# Fitting a nanobody to a cyclophilin-like domain

The target is a bacterial cyclophilin-like domain-containing protein, and the sequence shown may be just one domain of it. The binding site is a patch of helix, strand and loop, rich in aromatic residues and prolines.

Target sequence: MNEYIQIKNQDKIVIYKLNHSQAARDLIALLPLNQEVENYAHNEKITYLPKKIKTQKTPLASGGITTLAYFEPWHNLVFYYDDFGPYPGLYELGQLVKGQENIKKLSGMIEISEYHEETSIEI

Starting nanobody sequence: QVQLQESGGGLVQAGGSLRLSCAVSGSISSLKSVGWYRQAPGKQREFVASIFSNGYILYRDSVKGRFTISRDNAKNTVYLQMNSLKPEDTAVYYCNAPDPGGSIYNEEDRYWGQGTQVTVSS

This is the structural model for those sequences.
Amino acid sequence: MNEYIQIKNQDKIVIYKLNHSQAARDLIALLPLNQEVENYAHNEKITYLPKKIKTQKTPLASGGITTLAYFEPWHNLVFYYDDFGPYPGLYELGQLVKGQENIKKLSGMIEISEYHEETSIEI
Amino acid sequence: QVQLQESGGGLVQAGGSLRLSCAVSGSISSLKSVGWYRQAPGKQREFVASIFSNGYILYRDSVKGRFTISRDNAKNTVYLQMNSLKPEDTAVYYCNAPDPGGSIYNEEDRYWGQGTQVTVSS
């Protein structure tokens, strides 16, 4: 199973490495998605998923400044760009690999898709 | 602005029950969630339960099966029914709700009641 996803917004790219949770596997099964991203609070961007994903065997998010999370009560992804604390129903899906400077700049429509790092070209 | 008033706290023996009420000054249906936190002496405030406008309910694991949160929209009131109380449930219980423009995740963006003391004797 691929462990990476890409967020694309115009010329901006953000790449996360997903953990091995049930919620991460369910997210992959929904991709690709084209979603509107919204500001929320002072530390996150959010986008609503088209349906619930399962959170069994999924760790709760516990902080960090570039976590990819899922909030179960609203069925949304959370793209953190500043620190946060734990909250019940807030699950960790993965961590940033690339594009930290782009997270705060995400706006409008984003494309969420699988990223296939193992397909690197080598000569 | 939203105002929250708790009631129903008191002294109870272990194994007993209490029902807390949180009266909301305004339309409870305009709030994204209403919940309960508690704080024991010398400890950080901790989440207990929350009910969301879409009907989703969250509980702290240690209270699942013993506490029940519910909402009465007509009375603008949220209830916390606490059964099988234990000494470790002793705390001041706070009703809270997010500021309409604030985050449900951040305590600084929430309205808080004044709190009601719950004391569970062994």
């Amino acid at each position: 199973m691929n462990e990476y996803i890409q967020i694309k917004n115009q010329d901006k790219i953000v790449i996360y490495k997903l953990n091995h949770s049930q919620a991460a596997r369910d997210l992959i099964a929904l991709l690709p998605l084209n979603q509107e991203v919204e500001n929320y609070a002072h530390n996150e961007k959010i986008t609503y998923l088209p349906k619930k994903i399962k959170t069994q065997k999924t760790p709760l998010a516990s902080g960090g400044i570039t976590t990819l999370a899922y909030f179960e009560p609203w069925h949304n992804l959370v793209f953190y760009y500043d620190d946060f604390g734990p909250y019940p129903g807030l699950y960790e899906l993965g961590q940033l690999v690339k594009g930290q400077e782009n997270i705060k700049k995400l706006s409008g429509m984003i494309e969420i898709s699988e990223y296939h790092e193992e397909t690197s070209i080598e000569i | 602005q939203v105002q929250l008033q708790e009631s129903g706290g008191g002294l109870v023996q272990a194994g007993g029950s209490l029902r807390l009420s949180c009266a909301v000054s305004g339309s409870i249906s305009s709030l994204k969630s209403v919940g309960w936190y508690r704080q024991a002496p010398g400890k950080q405030r901790e989440f207990v339960a929350s009910i969301f406008s879409n009907g989703y309910i969250l509980y702290r694991d240690s209270v699942k099966g013993r506490f029940t949160i519910s909402r009465d929209n007509a009375k603008n009131t949220v209830y916390l029914q606490m059964n099988s109380l234990k000494p470790e449930d002793t705390a001041v219980y706070y009703c809270n709700a997010p500021d309409p423009g604030g985050s449900i995740y951040n305590e600084e963006d929430r309205y808080w009641g004044q709190g009601t003391q719950v004391t569970v004797s062994s």

Residues are numbered sequentially along each chain, not by an antibody scheme. On the target, Tyr40, Glu44 and Phe71 lie in strands, Glu72, Pro73 and Trp74 are helical, and Tyr87, Pro88 and Gly89 sit in a loop.

Every structure and binding outcome here is predicted by computation, and none is measured in a laboratory. Each variant makes substitutions in the binder and is compared with the running best, initially the starting nanobody.

## 1. Ser103Thr + Ile104Met

How does Ser103Thr + Ile104Met affect recognition of the target? Predicted recognition looks essentially the same, and the pair is not kept.

In CDR3, Ser103 rests against target Tyr40, while Ile104 makes a backbone hydrogen bond to that tyrosine and touches target Phe71 and Trp74. The variant has no reliable pose, so its contacts are unknown.

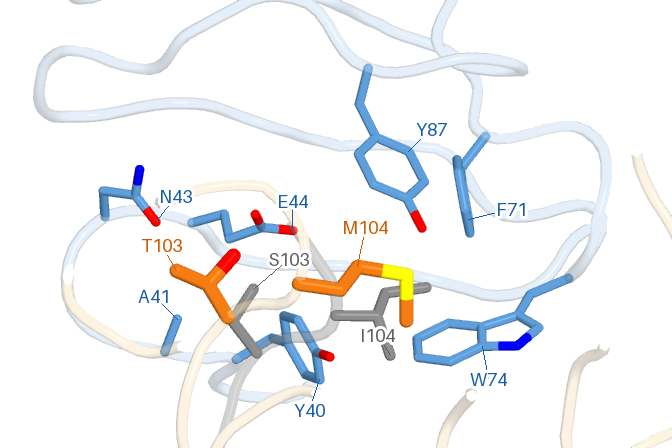
Ser103Thr + Ile104Met near target Tyr40, Phe71 and Trp74, with old side chains gray, new ones orange and target residues blue. Each close-up shows one of several predicted models, with close polar atoms joined by dashes; the text counts only contacts that most of the models share.

## 2. Tyr56Asn

True or false: Tyr56Asn would boost affinity? False; predicted affinity goes down.

Tyr56, in CDR2, hydrogen-bonds to target Glu72 and lies against both it and Pro73. Asparagine cannot be placed with confidence, but this small, polar side chain probably covers less surface than the ring.

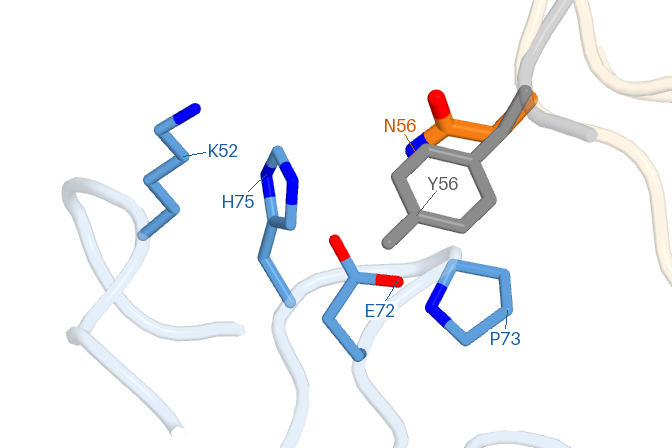
Tyr56Asn beside target Glu72 and Pro73.

## 3. Tyr56Thr

If the binder carried Tyr56Thr, would binding get stronger? No, it is predicted to weaken.

The pose is again uncertain. Threonine offers a hydroxyl, but is probably too short to replace tyrosine against target Glu72 and Pro73.

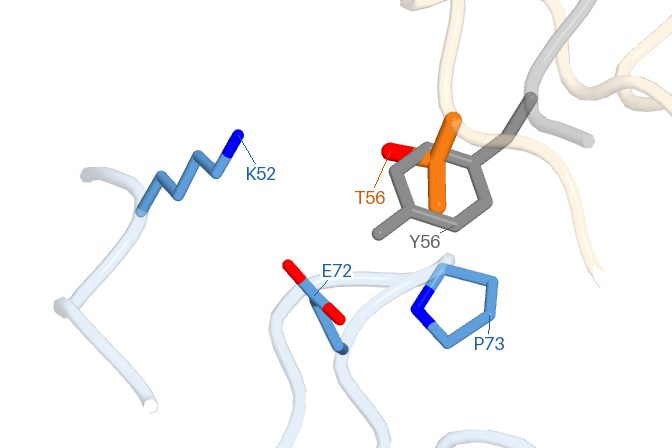
Tyr56Thr with target Lys52, Glu72 and Pro73.

## 4. Asn54Ile + Tyr105Trp

What does Asn54Ile + Tyr105Trp do to recognition? Predicted recognition suffers.

Asn54 in CDR2 hydrogen-bonds to the backbone of target Pro73, and Tyr105 in CDR3 sits among target Tyr40, Glu44, Phe71 and Tyr87. Isoleucine's side chain cannot hydrogen-bond, and tryptophan needs more room. With no dependable pose, either could be responsible.

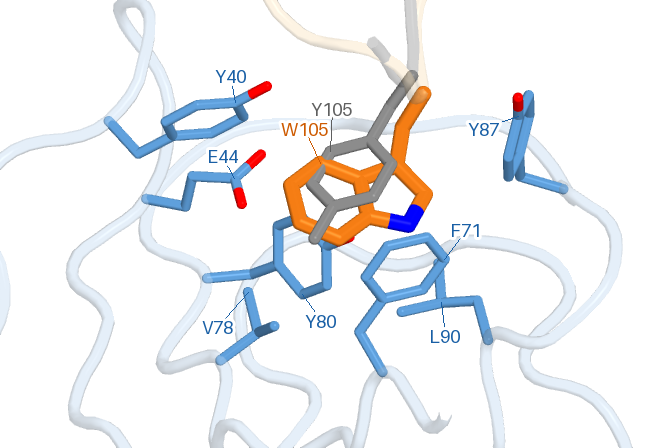
Tyr105Trp among target Tyr40, Glu44, Phe71 and Tyr87.

## 5. Tyr56Phe

True or false: Tyr56Phe would raise affinity? False; computed affinity stays level, and the starting design remains the running best.

Phenylalanine loses the hydrogen bond to target Glu72 but still lies against Glu72 and Pro73. Together with the asparagine and threonine results, this suggests that the ring matters more than its hydroxyl.

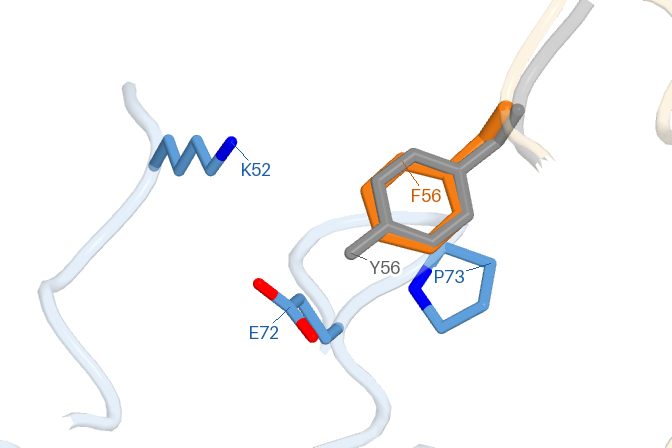
Tyr56Phe near target Lys52, Glu72 and Pro73.

## 6. Phe52Tyr + Tyr56Lys

Would Phe52Tyr + Tyr56Lys strengthen binding? No, modelled binding weakens instead.

Phe52 in CDR2 meets target Phe71 and Pro73. Tyrosine brings a hydroxyl to this nonpolar contact, while lysine removes the ring at 56. The new arrangement is unresolved, so a salt bridge to target Glu72 cannot be assumed, nor either substitution singled out.

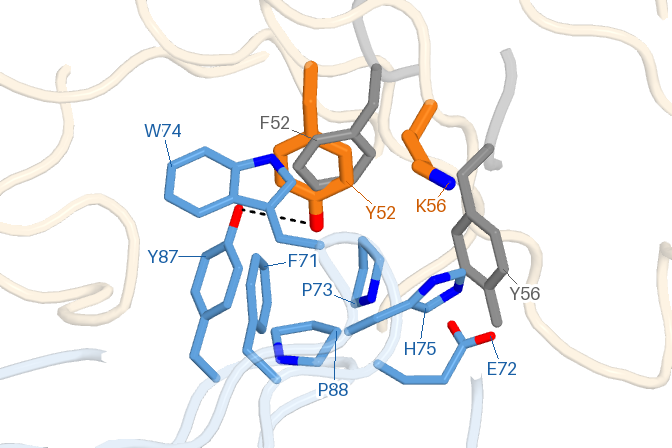
Phe52Tyr + Tyr56Lys beside target Phe71, Glu72 and Pro73.

## 7. Phe52Asp

How does recognition respond to Phe52Asp? It is predicted to suffer.

No trustworthy pose emerges. A short, charged side chain is probably a poor replacement for a ring against target Phe71 and Pro73, where it would shed water with little compensation.

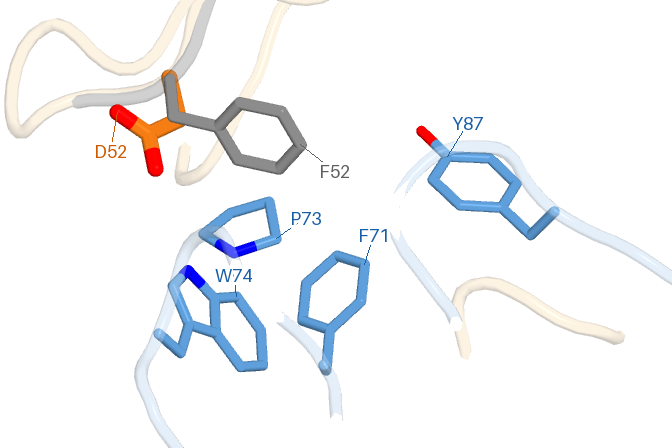
Phe52Asp laid onto the earlier design's pose, near target Phe71 and Pro73.

## 8. Tyr105Phe

True or false: Tyr105Phe would boost affinity? True; predicted affinity goes up, and this variant becomes the running best.

The ring keeps its contacts with target Tyr40, Phe71 and Tyr87, though in this model it no longer reaches Glu44. The tyrosine hydroxyl shows no hydrogen bond to the target, so removing it may spare the cost of burying a polar group among aromatic rings.

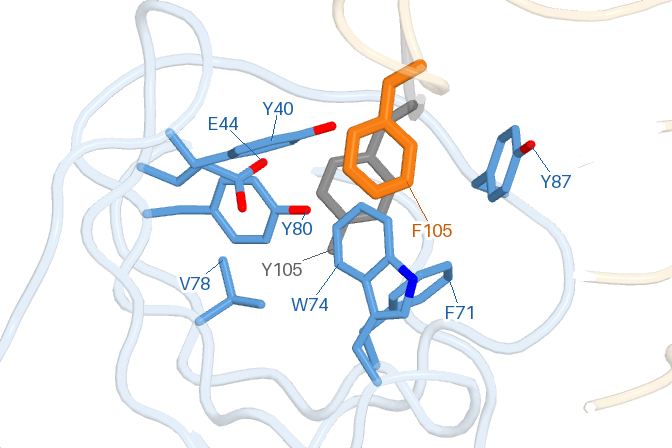
Tyr105Phe among target Tyr40, Glu44, Phe71 and Tyr87.

## 9. Tyr56Phe + Gly102Ala

If the binder carried Tyr56Phe + Gly102Ala, would binding get stronger? Yes, it is predicted to, and both substitutions join Tyr105Phe in the running best.

Tyr56 already lacks its hydrogen bond in the preceding design, and phenylalanine preserves the packing against target Glu72 and Pro73. Residue 102 in CDR3 only grazes target Tyr40, before and after, so the contacts do not explain the gain. Alanine might stiffen the loop, but Tyr56Phe's neutral result comes from a different background, so neither substitution can take sole credit.

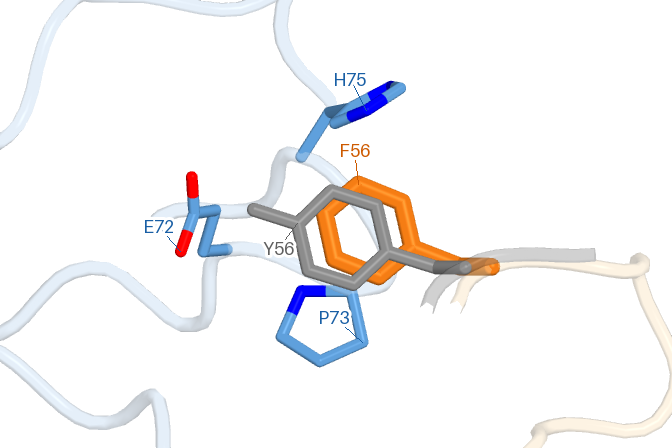
Tyr56Phe with target Glu72, Pro73 and His75.

## 10. Phe56Leu + Leu58Arg

What is the effect of Phe56Leu + Leu58Arg on recognition? Predicted recognition suffers badly.

Phe56 covers target Glu72 and Pro73, while its CDR2 neighbor Leu58 spans target Pro73, Pro88 and Gly89. The new contacts are uncertain. Losing the ring and putting a charge near two prolines may both contribute.

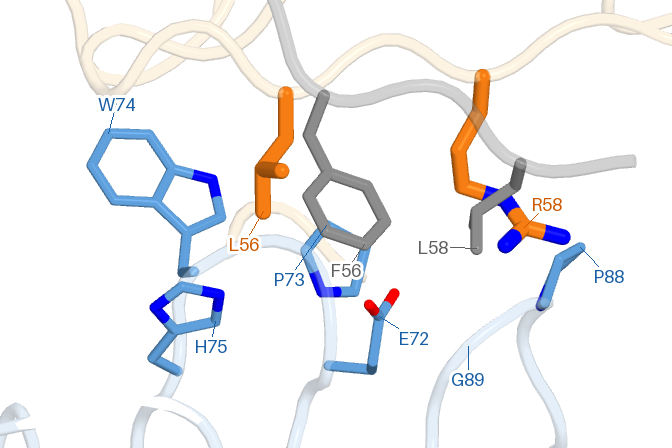
Phe56Leu + Leu58Arg near target Glu72, Pro73, Pro88 and Gly89.

## 11. Ile104Trp

True or false: Ile104Trp would increase affinity? False; computed affinity falls.

Tryptophan keeps the backbone hydrogen bond to target Tyr40 and adds further bonding and packing there. It still meets target Phe71 and Trp74, but loses the contact Ile104 now makes with Tyr87.

Elsewhere, binder Asn54 gains contact with target Trp74, and binder Ala102 and Ser103 gain hydrogen bonds to target Tyr40 and Glu44, respectively. Binder Lys32, however, leaves target Trp74, and binder Phe105 leaves target Tyr40. The bulky ring seems to rearrange the interface at a cost the new bonds do not repay.

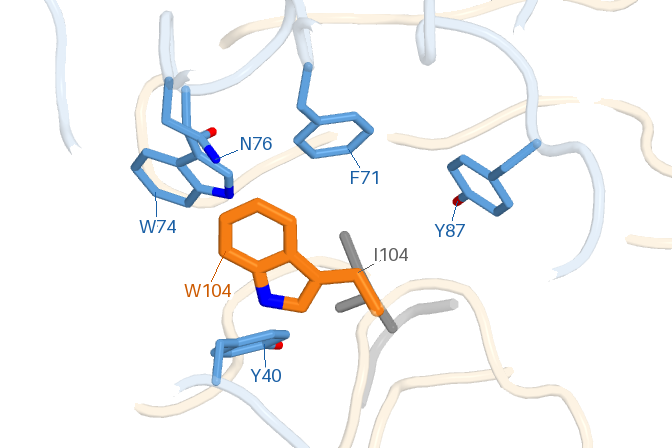
Ile104Trp among target Tyr40, Phe71, Trp74 and Tyr87.

## 12. Ser103Ala

Would Ser103Ala make binding stronger? No, it is expected to weaken.

In the running best, Ser103 only brushes target Tyr40 and Ala41, whereas alanine settles against both. These contacts do not explain the loss, though the serine hydroxyl may help support the loop's shape.

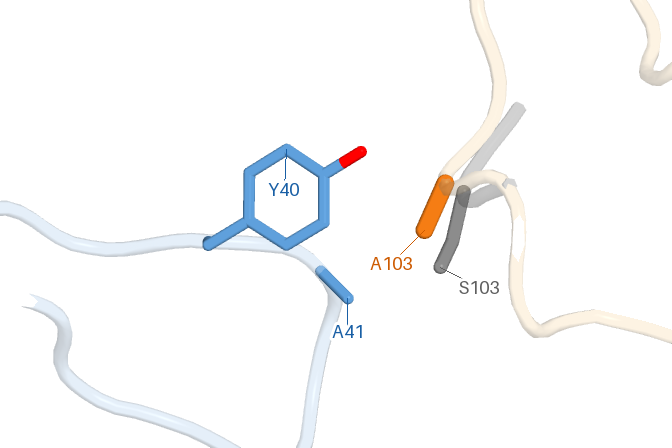
Ser103Ala beside target Tyr40 and Ala41.

## 13. Phe56Ala + Phe105Trp

How does Phe56Ala + Phe105Trp affect recognition? Modelled recognition suffers.

Ala56 keeps target Pro73 but loses Glu72. Phe105 in the running best touches target Tyr40, Glu44, Phe71 and Tyr87, and tryptophan adds Val78 and Leu90. The extra reach may fail to offset the missing ring at 56, or may itself cause crowding.

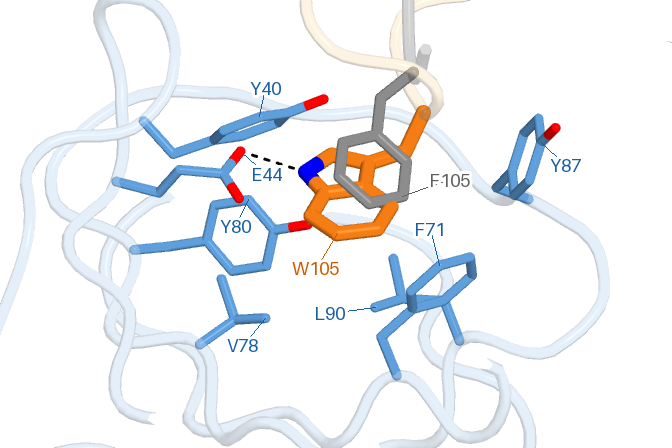
Phe105Trp among target Tyr40, Phe71, Val78, Tyr87 and Leu90.

## 14. Ile104Leu

True or false: Ile104Leu would boost affinity? False; predicted affinity drops.

Leucine retains the backbone hydrogen bond to target Tyr40 and the packing against Phe71, Trp74 and Tyr87. The unchanged contacts offer no explanation, but isoleucine's branch next to the backbone may suit the local shape better.

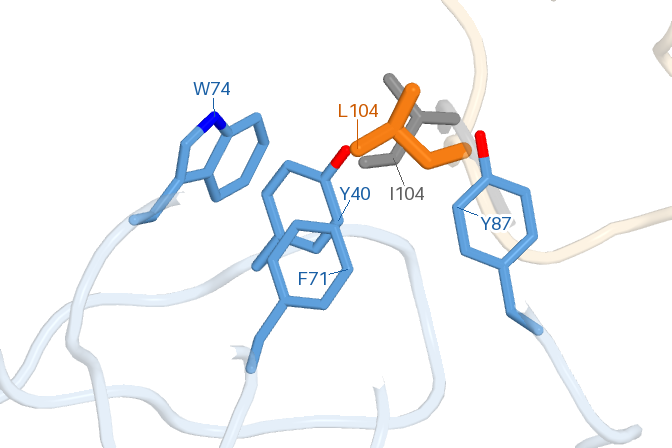
Ile104Leu with target Tyr40, Phe71, Trp74 and Tyr87.

## 15. Ile104Val

If the binder carried Ile104Val, would binding get stronger? No, it is predicted to weaken sharply.

Valine keeps the backbone bond to target Tyr40 and still meets Phe71 and Trp74, but falls short of Tyr87. Binder Phe105 gains contact with target Leu90. Since valine branches as isoleucine does, the loss suggests that length matters too.

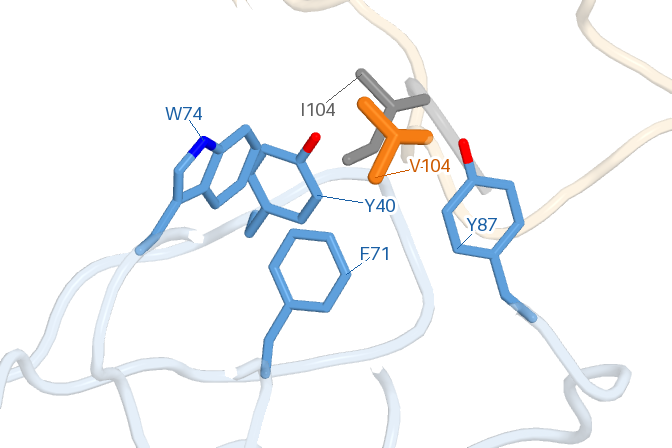
Ile104Val with target Tyr40, Phe71, Trp74 and Tyr87.

## 16. Phe52Leu + Ile104Val

What does Phe52Leu + Ile104Val do to recognition? Predicted recognition suffers greatly.

The pair removes the ring facing target Phe71 and Pro73 and shortens the side chain that reaches target Tyr87. The resulting pose is too uncertain to read. Ile104Val alone already causes a large predicted loss, so leucine's share is unknown.

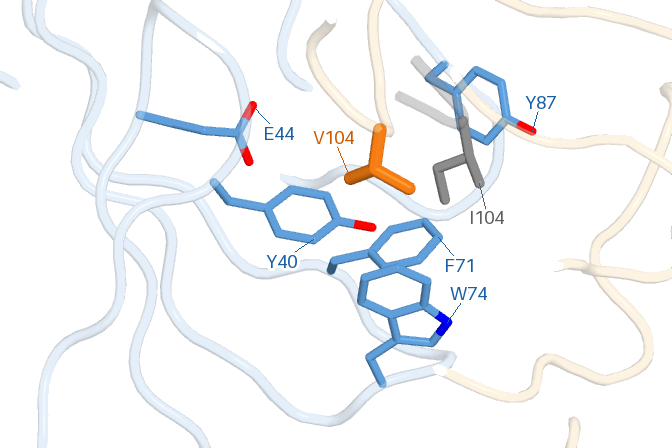
Ile104Val near target Tyr40, Glu44, Phe71, Trp74 and Tyr87.

## 17. Ile104Arg

True or false: Ile104Arg would raise affinity? False; computed affinity goes down.

Arginine leans on target Tyr40 and Trp74, but loses the backbone hydrogen bond and the contacts with target Phe71 and Tyr87. A long, charged chain probably fills this aromatic hollow less well than isoleucine.

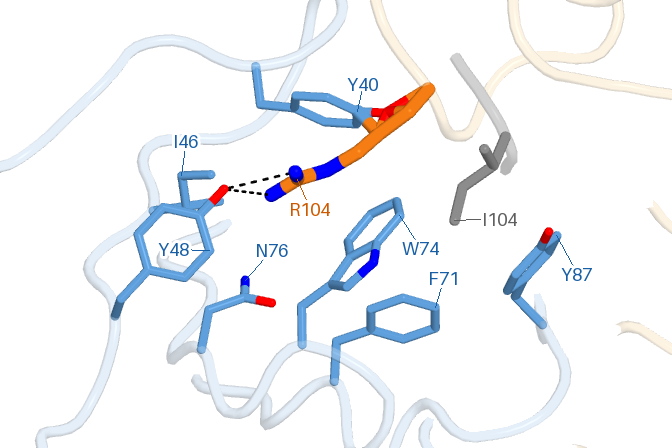
Ile104Arg among target Tyr40, Phe71, Trp74 and Tyr87.

## 18. Ser50Leu

Would Ser50Leu strengthen binding? Yes, predicted binding gets stronger, and the substitution joins the running best.

Ser50 in CDR2 has no consistent contact with the target. Leucine reaches target Tyr87 and Pro88, plausibly filling unused space with a nonpolar side chain suited to both rings.

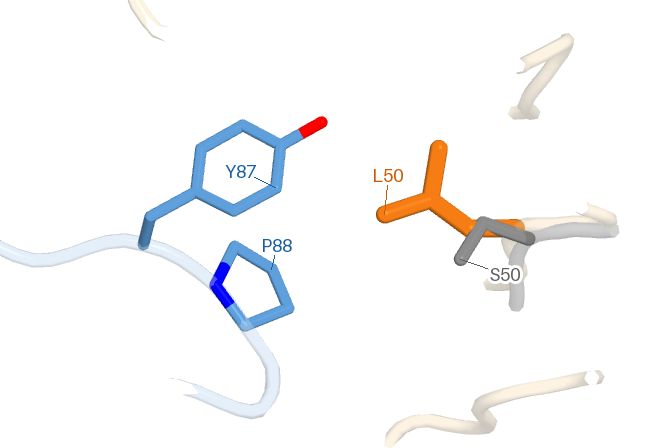
Ser50Leu beside target Tyr87 and Pro88.

## The overall best design

The best design carries Ser50Leu + Tyr56Phe + Gly102Ala + Tyr105Phe. It is predicted to bind far better than the starting nanobody, with moderate confidence in the modelled interface.

Final sequence: QVQLQESGGGLVQAGGSLRLSCAVSGSISSLKSVGWYRQAPGKQREFVALIFSNGFILYRDSVKGRFTISRDNAKNTVYLQMNSLKPEDTAVYYCNAPDPGASIFNEEDRYWGQGTQVTVSS

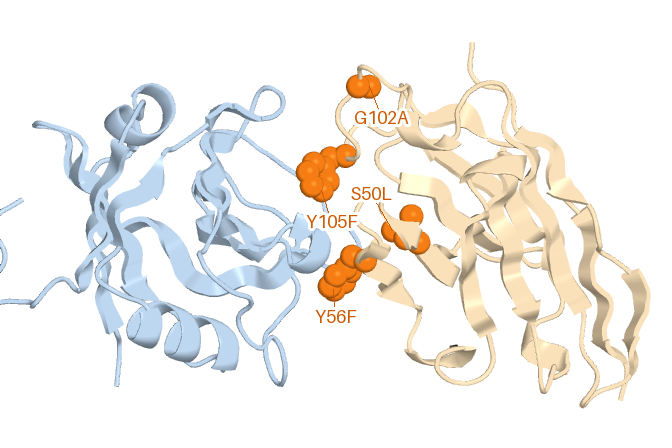
The whole final complex, with the target pale blue, the binder pale orange and side chains that differ from the start as orange spheres.

## What this target wants from a binder

The predictions favor closely fitted nonpolar side chains in two regions. In CDR2, Phe52 and an aromatic ring at 56 cover target Phe71 to Pro73, Leu58 bridges target Pro73 and Pro88, and Leu50 extends the packing against target Tyr87 and Pro88. In CDR3, Ile104 and Phe105 fill the target's aromatic cluster of Tyr40, Phe71, Trp74 and Tyr87.

The favored design also keeps hydrogen bonds from Asn54 to the backbone of target Pro73, and from the Ile104 backbone to target Tyr40. Binder Lys32 and Phe47 rest on target Trp74 and Pro88, respectively, though their importance is untested. Serine is preferred to alanine at 103, and Ala102 is supported only as part of a pair.

The predictions argue against small polar residues at 56, aspartate at 52 and the tyrosine hydroxyl at 105. Arginine at 58 and tryptophan at 105 are suspect, but appear only in pairs. Position 104 is especially selective: methionine is tolerated alongside Ser103Thr, while leucine, tryptophan, arginine and above all valine fare worse. At this site, fit appears to matter more than simply adding contacts.